Designing a minibinder for a Deinococcus alkyl hydroperoxide reductase

The target was a Deinococcus alkyl hydroperoxide reductase/thiol-specific antioxidant/Mal allergen protein.

Target sequence: MRSRTAICLTVLTLLGAALAGGGGPVAGIGQPAPNFVLHTVDGETVRLSDLRGKVVIVLFGDVHCTVCRANDRLLRLYQYQYVDRDLAVLSLHAHVTPDELARYDAQFLFGVLTGRDPGDVATHAYRATLPTTVFIDRRGRIRRVVHGRLDEGELVRDLQALL

Starting binder: MSLEEYKRQYENAKRWYKYFKENYPELTDEEIIDIQYKIAKIARDPELTERRKKLAKEFVEELKKENQ

Computed backbone of the complex, before any changes:
Amino acid sequence: MRSRTAICLTVLTLLGAALAGGGGPVAGIGQPAPNFVLHTVDGETVRLSDLRGKVVIVLFGDVHCTVCRANDRLLRLYQYQYVDRDLAVLSLHAHVTPDELARYDAQFLFGVLTGRDPGDVATHAYRATLPTTVFIDRRGRIRRVVHGRLDEGELVRDLQALL
Amino acid sequence: MSLEEYKRQYENAKRWYKYFKENYPELTDEEIIDIQYKIAKIARDPELTERRKKLAKEFVEELKKENQ
């Protein structure tokens, strides 16, 4: 009489490894940018997917964050300058009322598409810390992610490469 | 700002960029941005008015003196 026995244990160990898997997919370089809806201060909506064909920069910010405000001011200037090359800047703000956002937006000389992210849906989909700036190409793919303060020289180079 | 105000400012920005490239082709994009910022502090209406064109000329002349 021969044999044997038991090869089933290998299958169970692979199942254990699957359960140890941490996070799901995140928005990353070369990936399609997760779609979202920006809710403007006047109650209108803008969908990221409606901006296909433009280079899109998304700033994830907080109205109480000094670095977020500095990045927002810089991006507003460059959207104003590069509008002829189909640049659009979206400025998304976490944990803000419409009135707070309106007061924040009024501090700037130049406008961008400024709005709320209700329920932090886009912030979570991008796993954005504040501030995070995401550069999206004309086909809707993420090409660069910057955490923290934007450097103006790097911003100019990134825009030149994408536009 | 409202979506309507944003759209208006967006179209004004396109007219201004064209105006600077046509009348001051020697300026870098960074120089154009600095001048636009200075103008906006004085004349907040973003329209391409004769007042803003005059301010643009004055700031361009100022910039050229600084670079000498």

All structures and binding changes here were computed, not measured.

Mutant 1 was Y6F+A13P. The binder's Tyr6 hydrogen-bonded to the target's Gln79 and rested against Gly111, Val112 and Leu113, while Ala13 touched target Tyr80 and Val83. Modeling suggested that the binder lost affinity, so the starting design remained the current lead. No reliable pose emerged. Phenylalanine lacks tyrosine's hydroxyl, and proline probably disrupted the first helix.

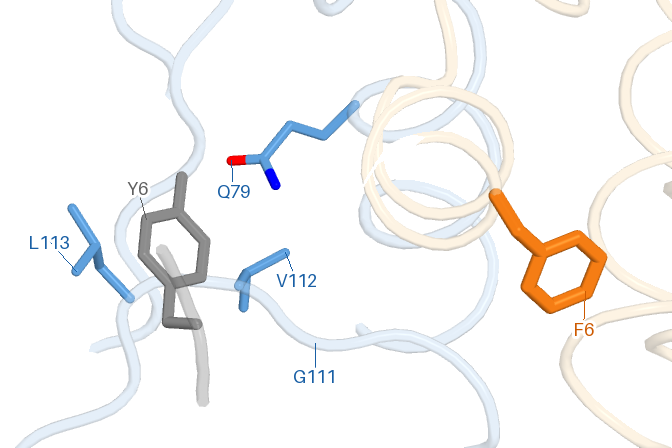
Y6F overlaid on the starting pose near target Gln79 and Leu113, with the old side chain gray, the new one orange and target residues blue. In every panel, a dashed line is a polar contact in that particular model; some don't hold up in repeat predictions, and the text doesn't count them.

Mutant 2 was E30A+I33Y+K41Q. Binder Ile33 touched target Tyr78 and Gln81, Lys41 grazed target Leu109, and Glu30 had no steady partner. My guess is that these swaps greatly strengthened binding, and this became the current lead. Tyr33 spread across the target's Leu77, Tyr80, Gln81 and Phe110, while Ala30 and Gln41 made only glancing contact. An aromatic ring plausibly suited that largely greasy patch, though its effect was not isolated. Binder Tyr10 also gained a hydrogen bond to the target's Leu87 backbone.

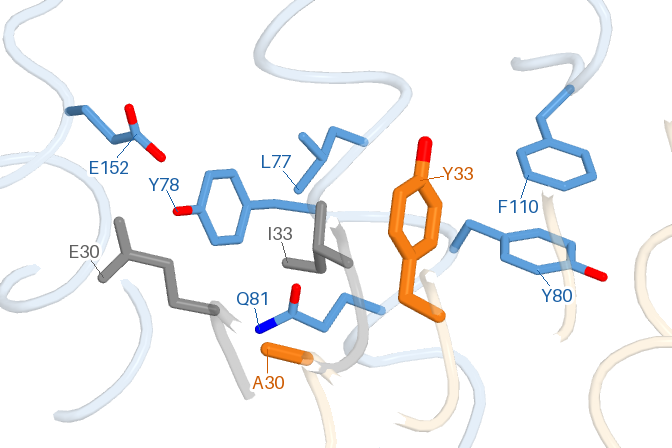
I33Y and E30A with target Leu77, Tyr80, Gln81 and Phe110.

Mutant 3 was Y6R+A30D+Y33I. Binder Tyr6 bonded to target Gln79, Ala30 brushed target Gln81, and Tyr33 covered the patch around target Phe110. For this trio, predicted binding was far lower, with no dependable pose. Removing aromatic rings from both interface helices probably cost too much packing.

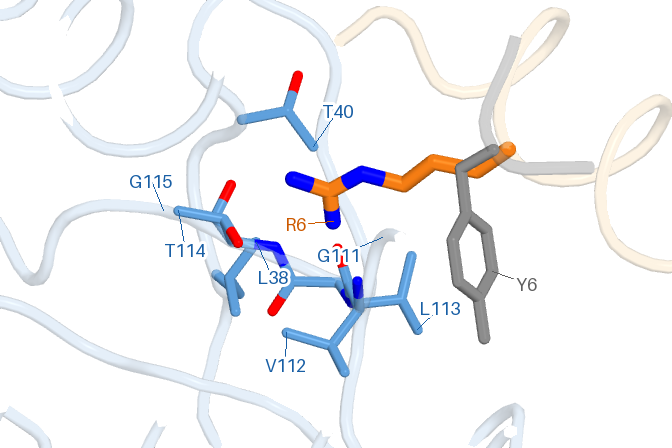
Y6R overlaid on the earlier pose near target Gly111, Val112 and Leu113.

Mutant 4 was Y10E+D29S. Binder Tyr10 lay against target Gln79 and Val83 and bonded to the Leu87 backbone, while Asp29 formed a salt bridge with target Arg85. Modeling suggested a large loss of affinity and could not place the binder confidently. Glutamate probably could not replace tyrosine's ring and hydroxyl, and serine lacked the charge for the salt bridge.

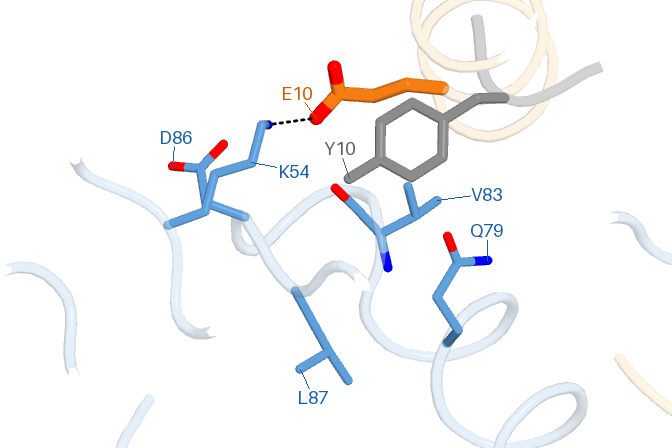
Y10E with target Gln79, Val83, Asp86 and Leu87.

Mutant 5 was S2R+Q36I+A40W. Binder Ser2 touched target Asp42, Gln36 skimmed target Phe110, and Ala40 nestled against target Leu109 and Phe110. My guess is that these swaps weakened binding severely. No convincing complex formed, perhaps because tryptophan and arginine crowded spots that had held small residues.

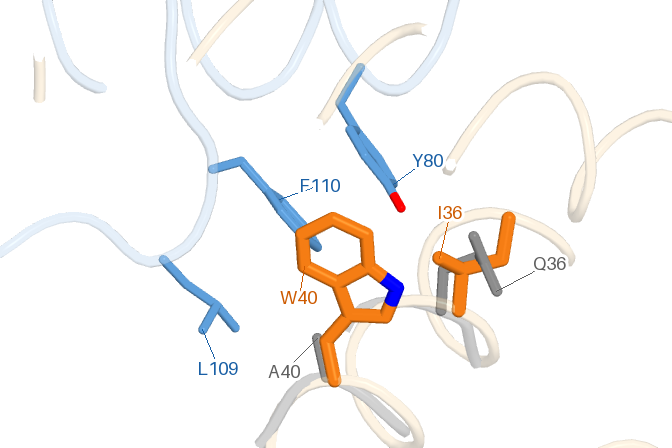
A40W and Q36I overlaid on the earlier pose beside target Tyr80, Leu109 and Phe110.

Mutant 6 was L3Y+Y10M+A30N. Binder Leu3 sat against target Glu44 and Val46, its backbone bonded to Asp42. Binder Tyr10 held the target's Leu87 backbone, and Ala30 brushed target Gln81. For this combination, computed binding was much lower and the pose uncertain. Methionine could not supply tyrosine's hydroxyl bond, and tyrosine may have been too bulky at position 3.

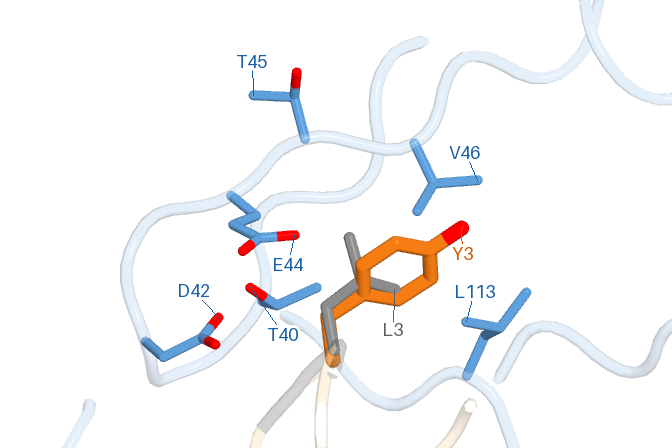
L3Y with target Thr40, Asp42, Glu44 and Val46.

Mutant 7 was Y17N+A40R+R44Q. Binder Tyr17 touched target Val83 and hydrogen-bonded to Asp84, Ala40 met target Leu109 and Phe110, and Arg44 bonded to the target's Phe108 backbone. Modeling suggested that affinity fell sharply. Asn17 and Arg40 found backbone hydrogen bonds to target Tyr80 and Leu109, respectively, but Gln44 made no lasting contact. Binder Gln9 lost its hold on target Leu109 and Phe110, so the long arginine may have disturbed its surroundings.

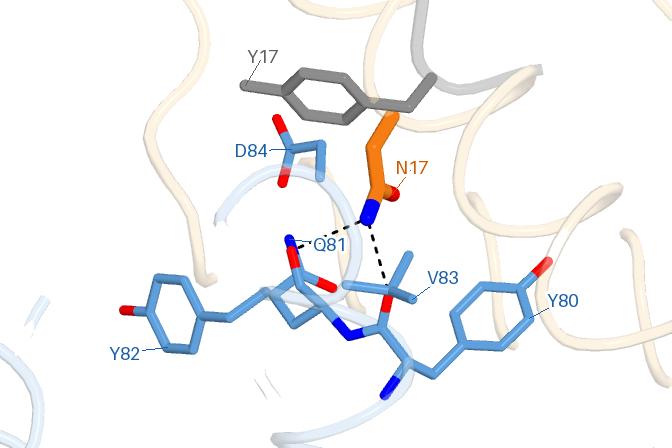
Y17N with target Tyr80, Val83 and Asp84.

Mutant 8 was Y17V+D29H+A40G. Binder Tyr17 met target Val83 and Asp84, Asp29 paired with target Arg85, and Ala40 touched target Leu109 and Phe110. My guess is that these swaps strengthened binding, making this the current lead. Val17 still touched Asp84, His29 hydrogen-bonded to it, and Gly40 only grazed Leu109. Binder Tyr10 now also leaned on target Leu87. Removing a negative charge near Asp84 may have helped, although the contacts did not clearly explain the gain.

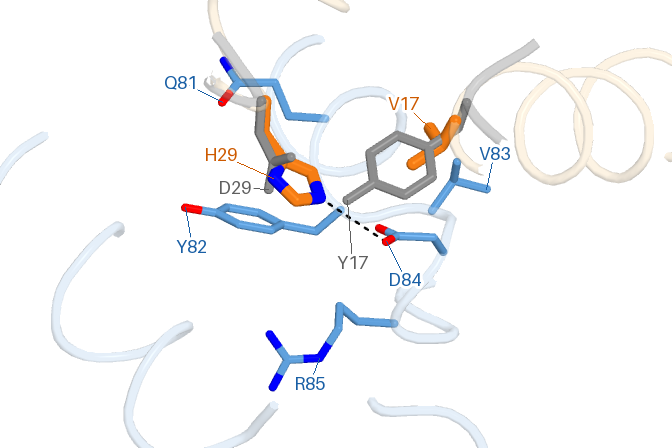
Y17V and D29H with target Val83, Asp84 and Arg85.

Mutant 9 was K14G+Y33L+Q36E. Binder Lys14 touched target Val83 and formed a salt bridge with Asp86, despite the target's nearby Lys54. Binder Tyr33 covered its patch, and Gln36 skimmed target Phe110. For these swaps, predicted binding was far lower. Gly14 lost the bridge, and Leu33 kept target Leu77 and Phe110 but missed Tyr80 and Gln81. Glu36's new hydrogen bond to Tyr80 apparently could not compensate.

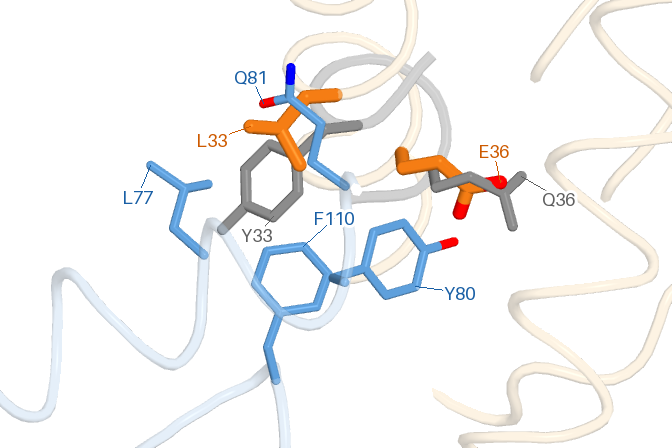
Y33L and Q36E with target Leu77, Tyr80, Gln81 and Phe110.

Mutant 10 was S2H+V17I. Binder Ser2 touched target Asp42, and Val17 touched target Asp84. Modeling suggested a steep drop in affinity, with no trustworthy pose. Position 17 had already accommodated the larger tyrosine, so I suspect crowding by His2, though neither swap was tried alone.

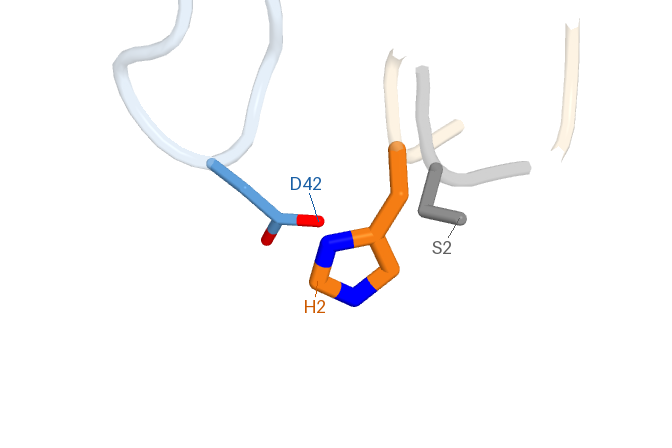
S2H beside target Asp42.

Mutant 11 was K14I+E26G+K53L. Binder Lys14 touched target Val83 and paired with Asp86, while Glu26 and Lys53 had no consistent target partners. My guess is that these swaps greatly weakened binding. The binder could not be placed reliably. Isoleucine could not maintain the salt bridge, and the other swaps may have unsettled the binder's own fold.

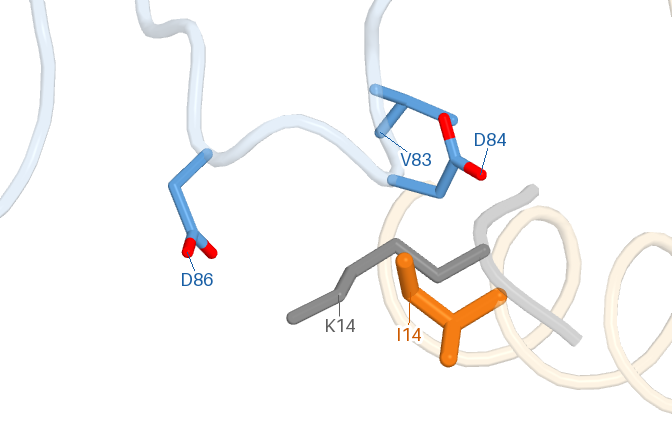
K14I with target Val83, Asp84 and Asp86.

Mutant 12 was G40A+Q41K. Binder Gly40 and Gln41 each made only slight contact with target Leu109. For this pair, predicted binding was higher, and it became the current lead. Both swaps restored starting residues: Ala40 settled against target Phe110 and Lys41 against Leu109. Alanine's methyl group and lysine's long hydrocarbon stem probably suited this hydrophobic loop, and alanine also favors a helix more than glycine does.

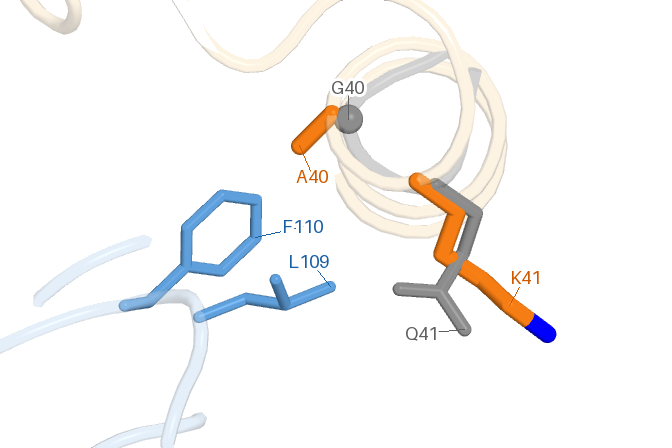
G40A and Q41K with target Leu109 and Phe110.

Mutant 13 was Y10F+H29K. Binder Tyr10 touched target Gln79, Val83 and Leu87 and bonded to the Leu87 backbone, while His29 by now bonded to the target's Gln81 backbone. Modeling suggested that the binder lost much of its affinity. Phe10 retained only Val83, although Lys29 touched target Tyr82 and formed a salt bridge with Asp84. The missing hydroxyl had probably anchored the ring at position 10.

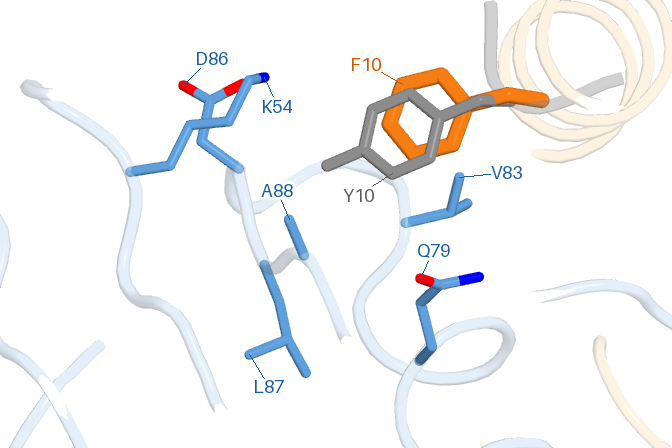
Y10F with target Gln79, Val83 and Leu87.

Mutant 14 was A13S+A30G+R44M. Binder Ala13 sat against target Tyr80 and Val83, while Ala30 and Arg44 lightly touched target Gln81 and Leu109, respectively. My guess is that these swaps weakened binding substantially. Ser13 and Gly30 kept the same partners, Met44 had no steady one, and binder Gln9 and Lys41 slipped off target Tyr80 and Leu109. These modest shifts hardly explained so large a predicted drop, but serine and glycine may have destabilized the helices.

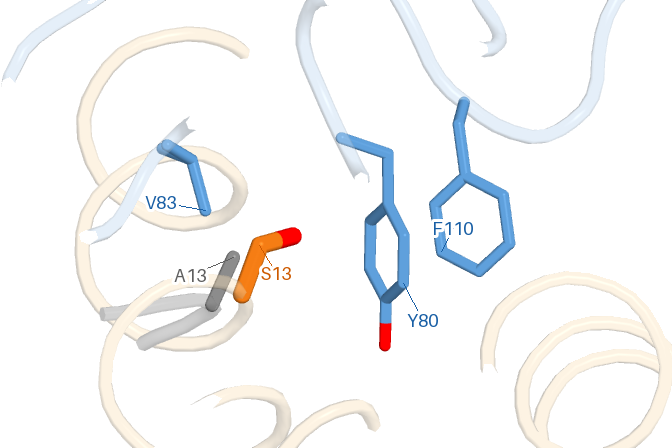
A13S with target Tyr80, Val83 and Phe110.

Mutant 15 was S2Y+Y6H+A40I. Binder Ser2 touched target Asp42, Tyr6 bonded to target Gln79 and lay along Gly111 to Leu113, and Ala40 met target Phe110. For this set, computed binding was far lower, without a credible pose. Histidine probably lacked tyrosine's reach, and the other swaps added bulk where space may have been tight.

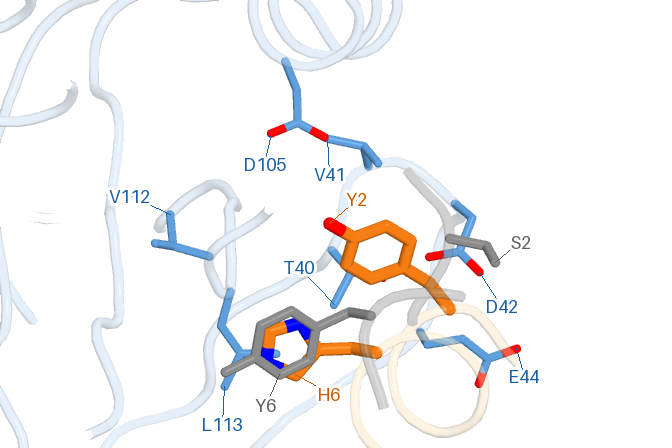
Y6H and S2Y overlaid on the earlier pose near target Asp42, Val112 and Leu113.

Mutant 16 was Y10K+A13V+H29K. Binder Tyr10 and His29 bonded to the target's backbone at Leu87 and Gln81, respectively, and Ala13 touched target Tyr80 and Val83. Modeling suggested a large loss of affinity and left the pose unresolved. Losing tyrosine's ring and hydroxyl was again a likely cause, and branched valine may have fitted poorly in the helix.

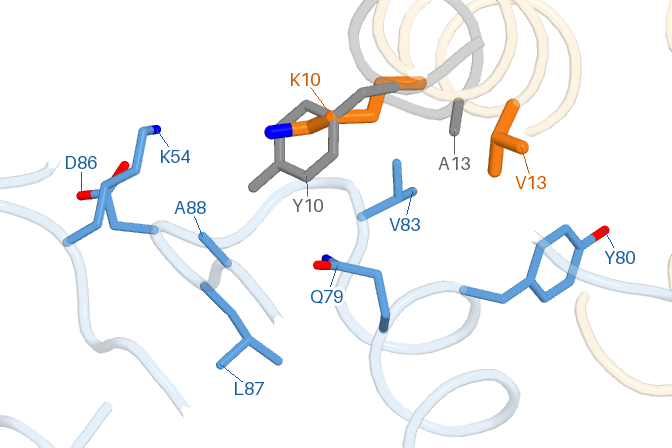
Y10K and A13V with target Gln79, Tyr80, Val83 and Leu87.

The best design overall was mutant 12, carrying Y17V+D29H+E30A+I33Y relative to the start. It was predicted to bind far better than the starting binder, with a confidently modeled interface.

Final binder: MSLEEYKRQYENAKRWVKYFKENYPELTHAEIYDIQYKIAKIARDPELTERRKKLAKEFVEELKKENQ

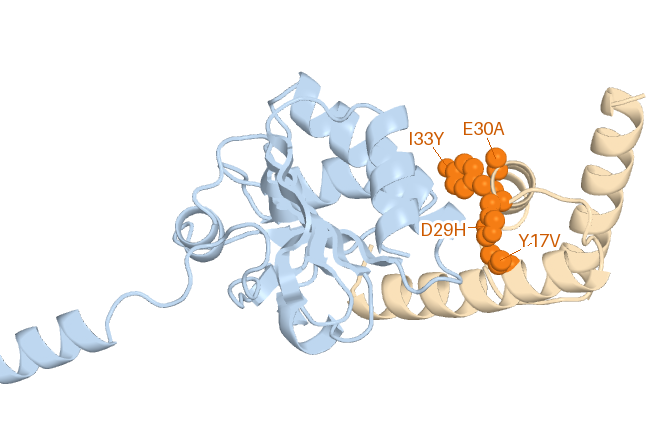
The final complex, with the target pale blue, the binder pale orange and side chains that differ from the start as orange spheres.

Because swaps always came in groups, each position's preference remains an inference. The predictions favored tyrosines at the heart of the binder's interface: Tyr6 bonding to target Gln79, Tyr10 reaching the target's Leu87 backbone, and Tyr33 covering target Leu77, Tyr80 and Phe110. They also favored small residues at binder Ser2, Ala13 and Ala40, with Leu3 against target Thr40, Glu44 and Val46.

Around that core, the models favored binder Lys14 and Lys21 opposite the target's acidic Asp86 and Asp84, Val17 beside Asp84, and His29 bonding to the Gln81 backbone. Binder Gln9, Tyr37 and Lys41 completed the contact with the target's loop around Leu109 and Phe110. The predictions argued against replacing the core tyrosines, even with phenylalanine, enlarging the small residues, removing the charge at position 14 or putting proline in the first helix.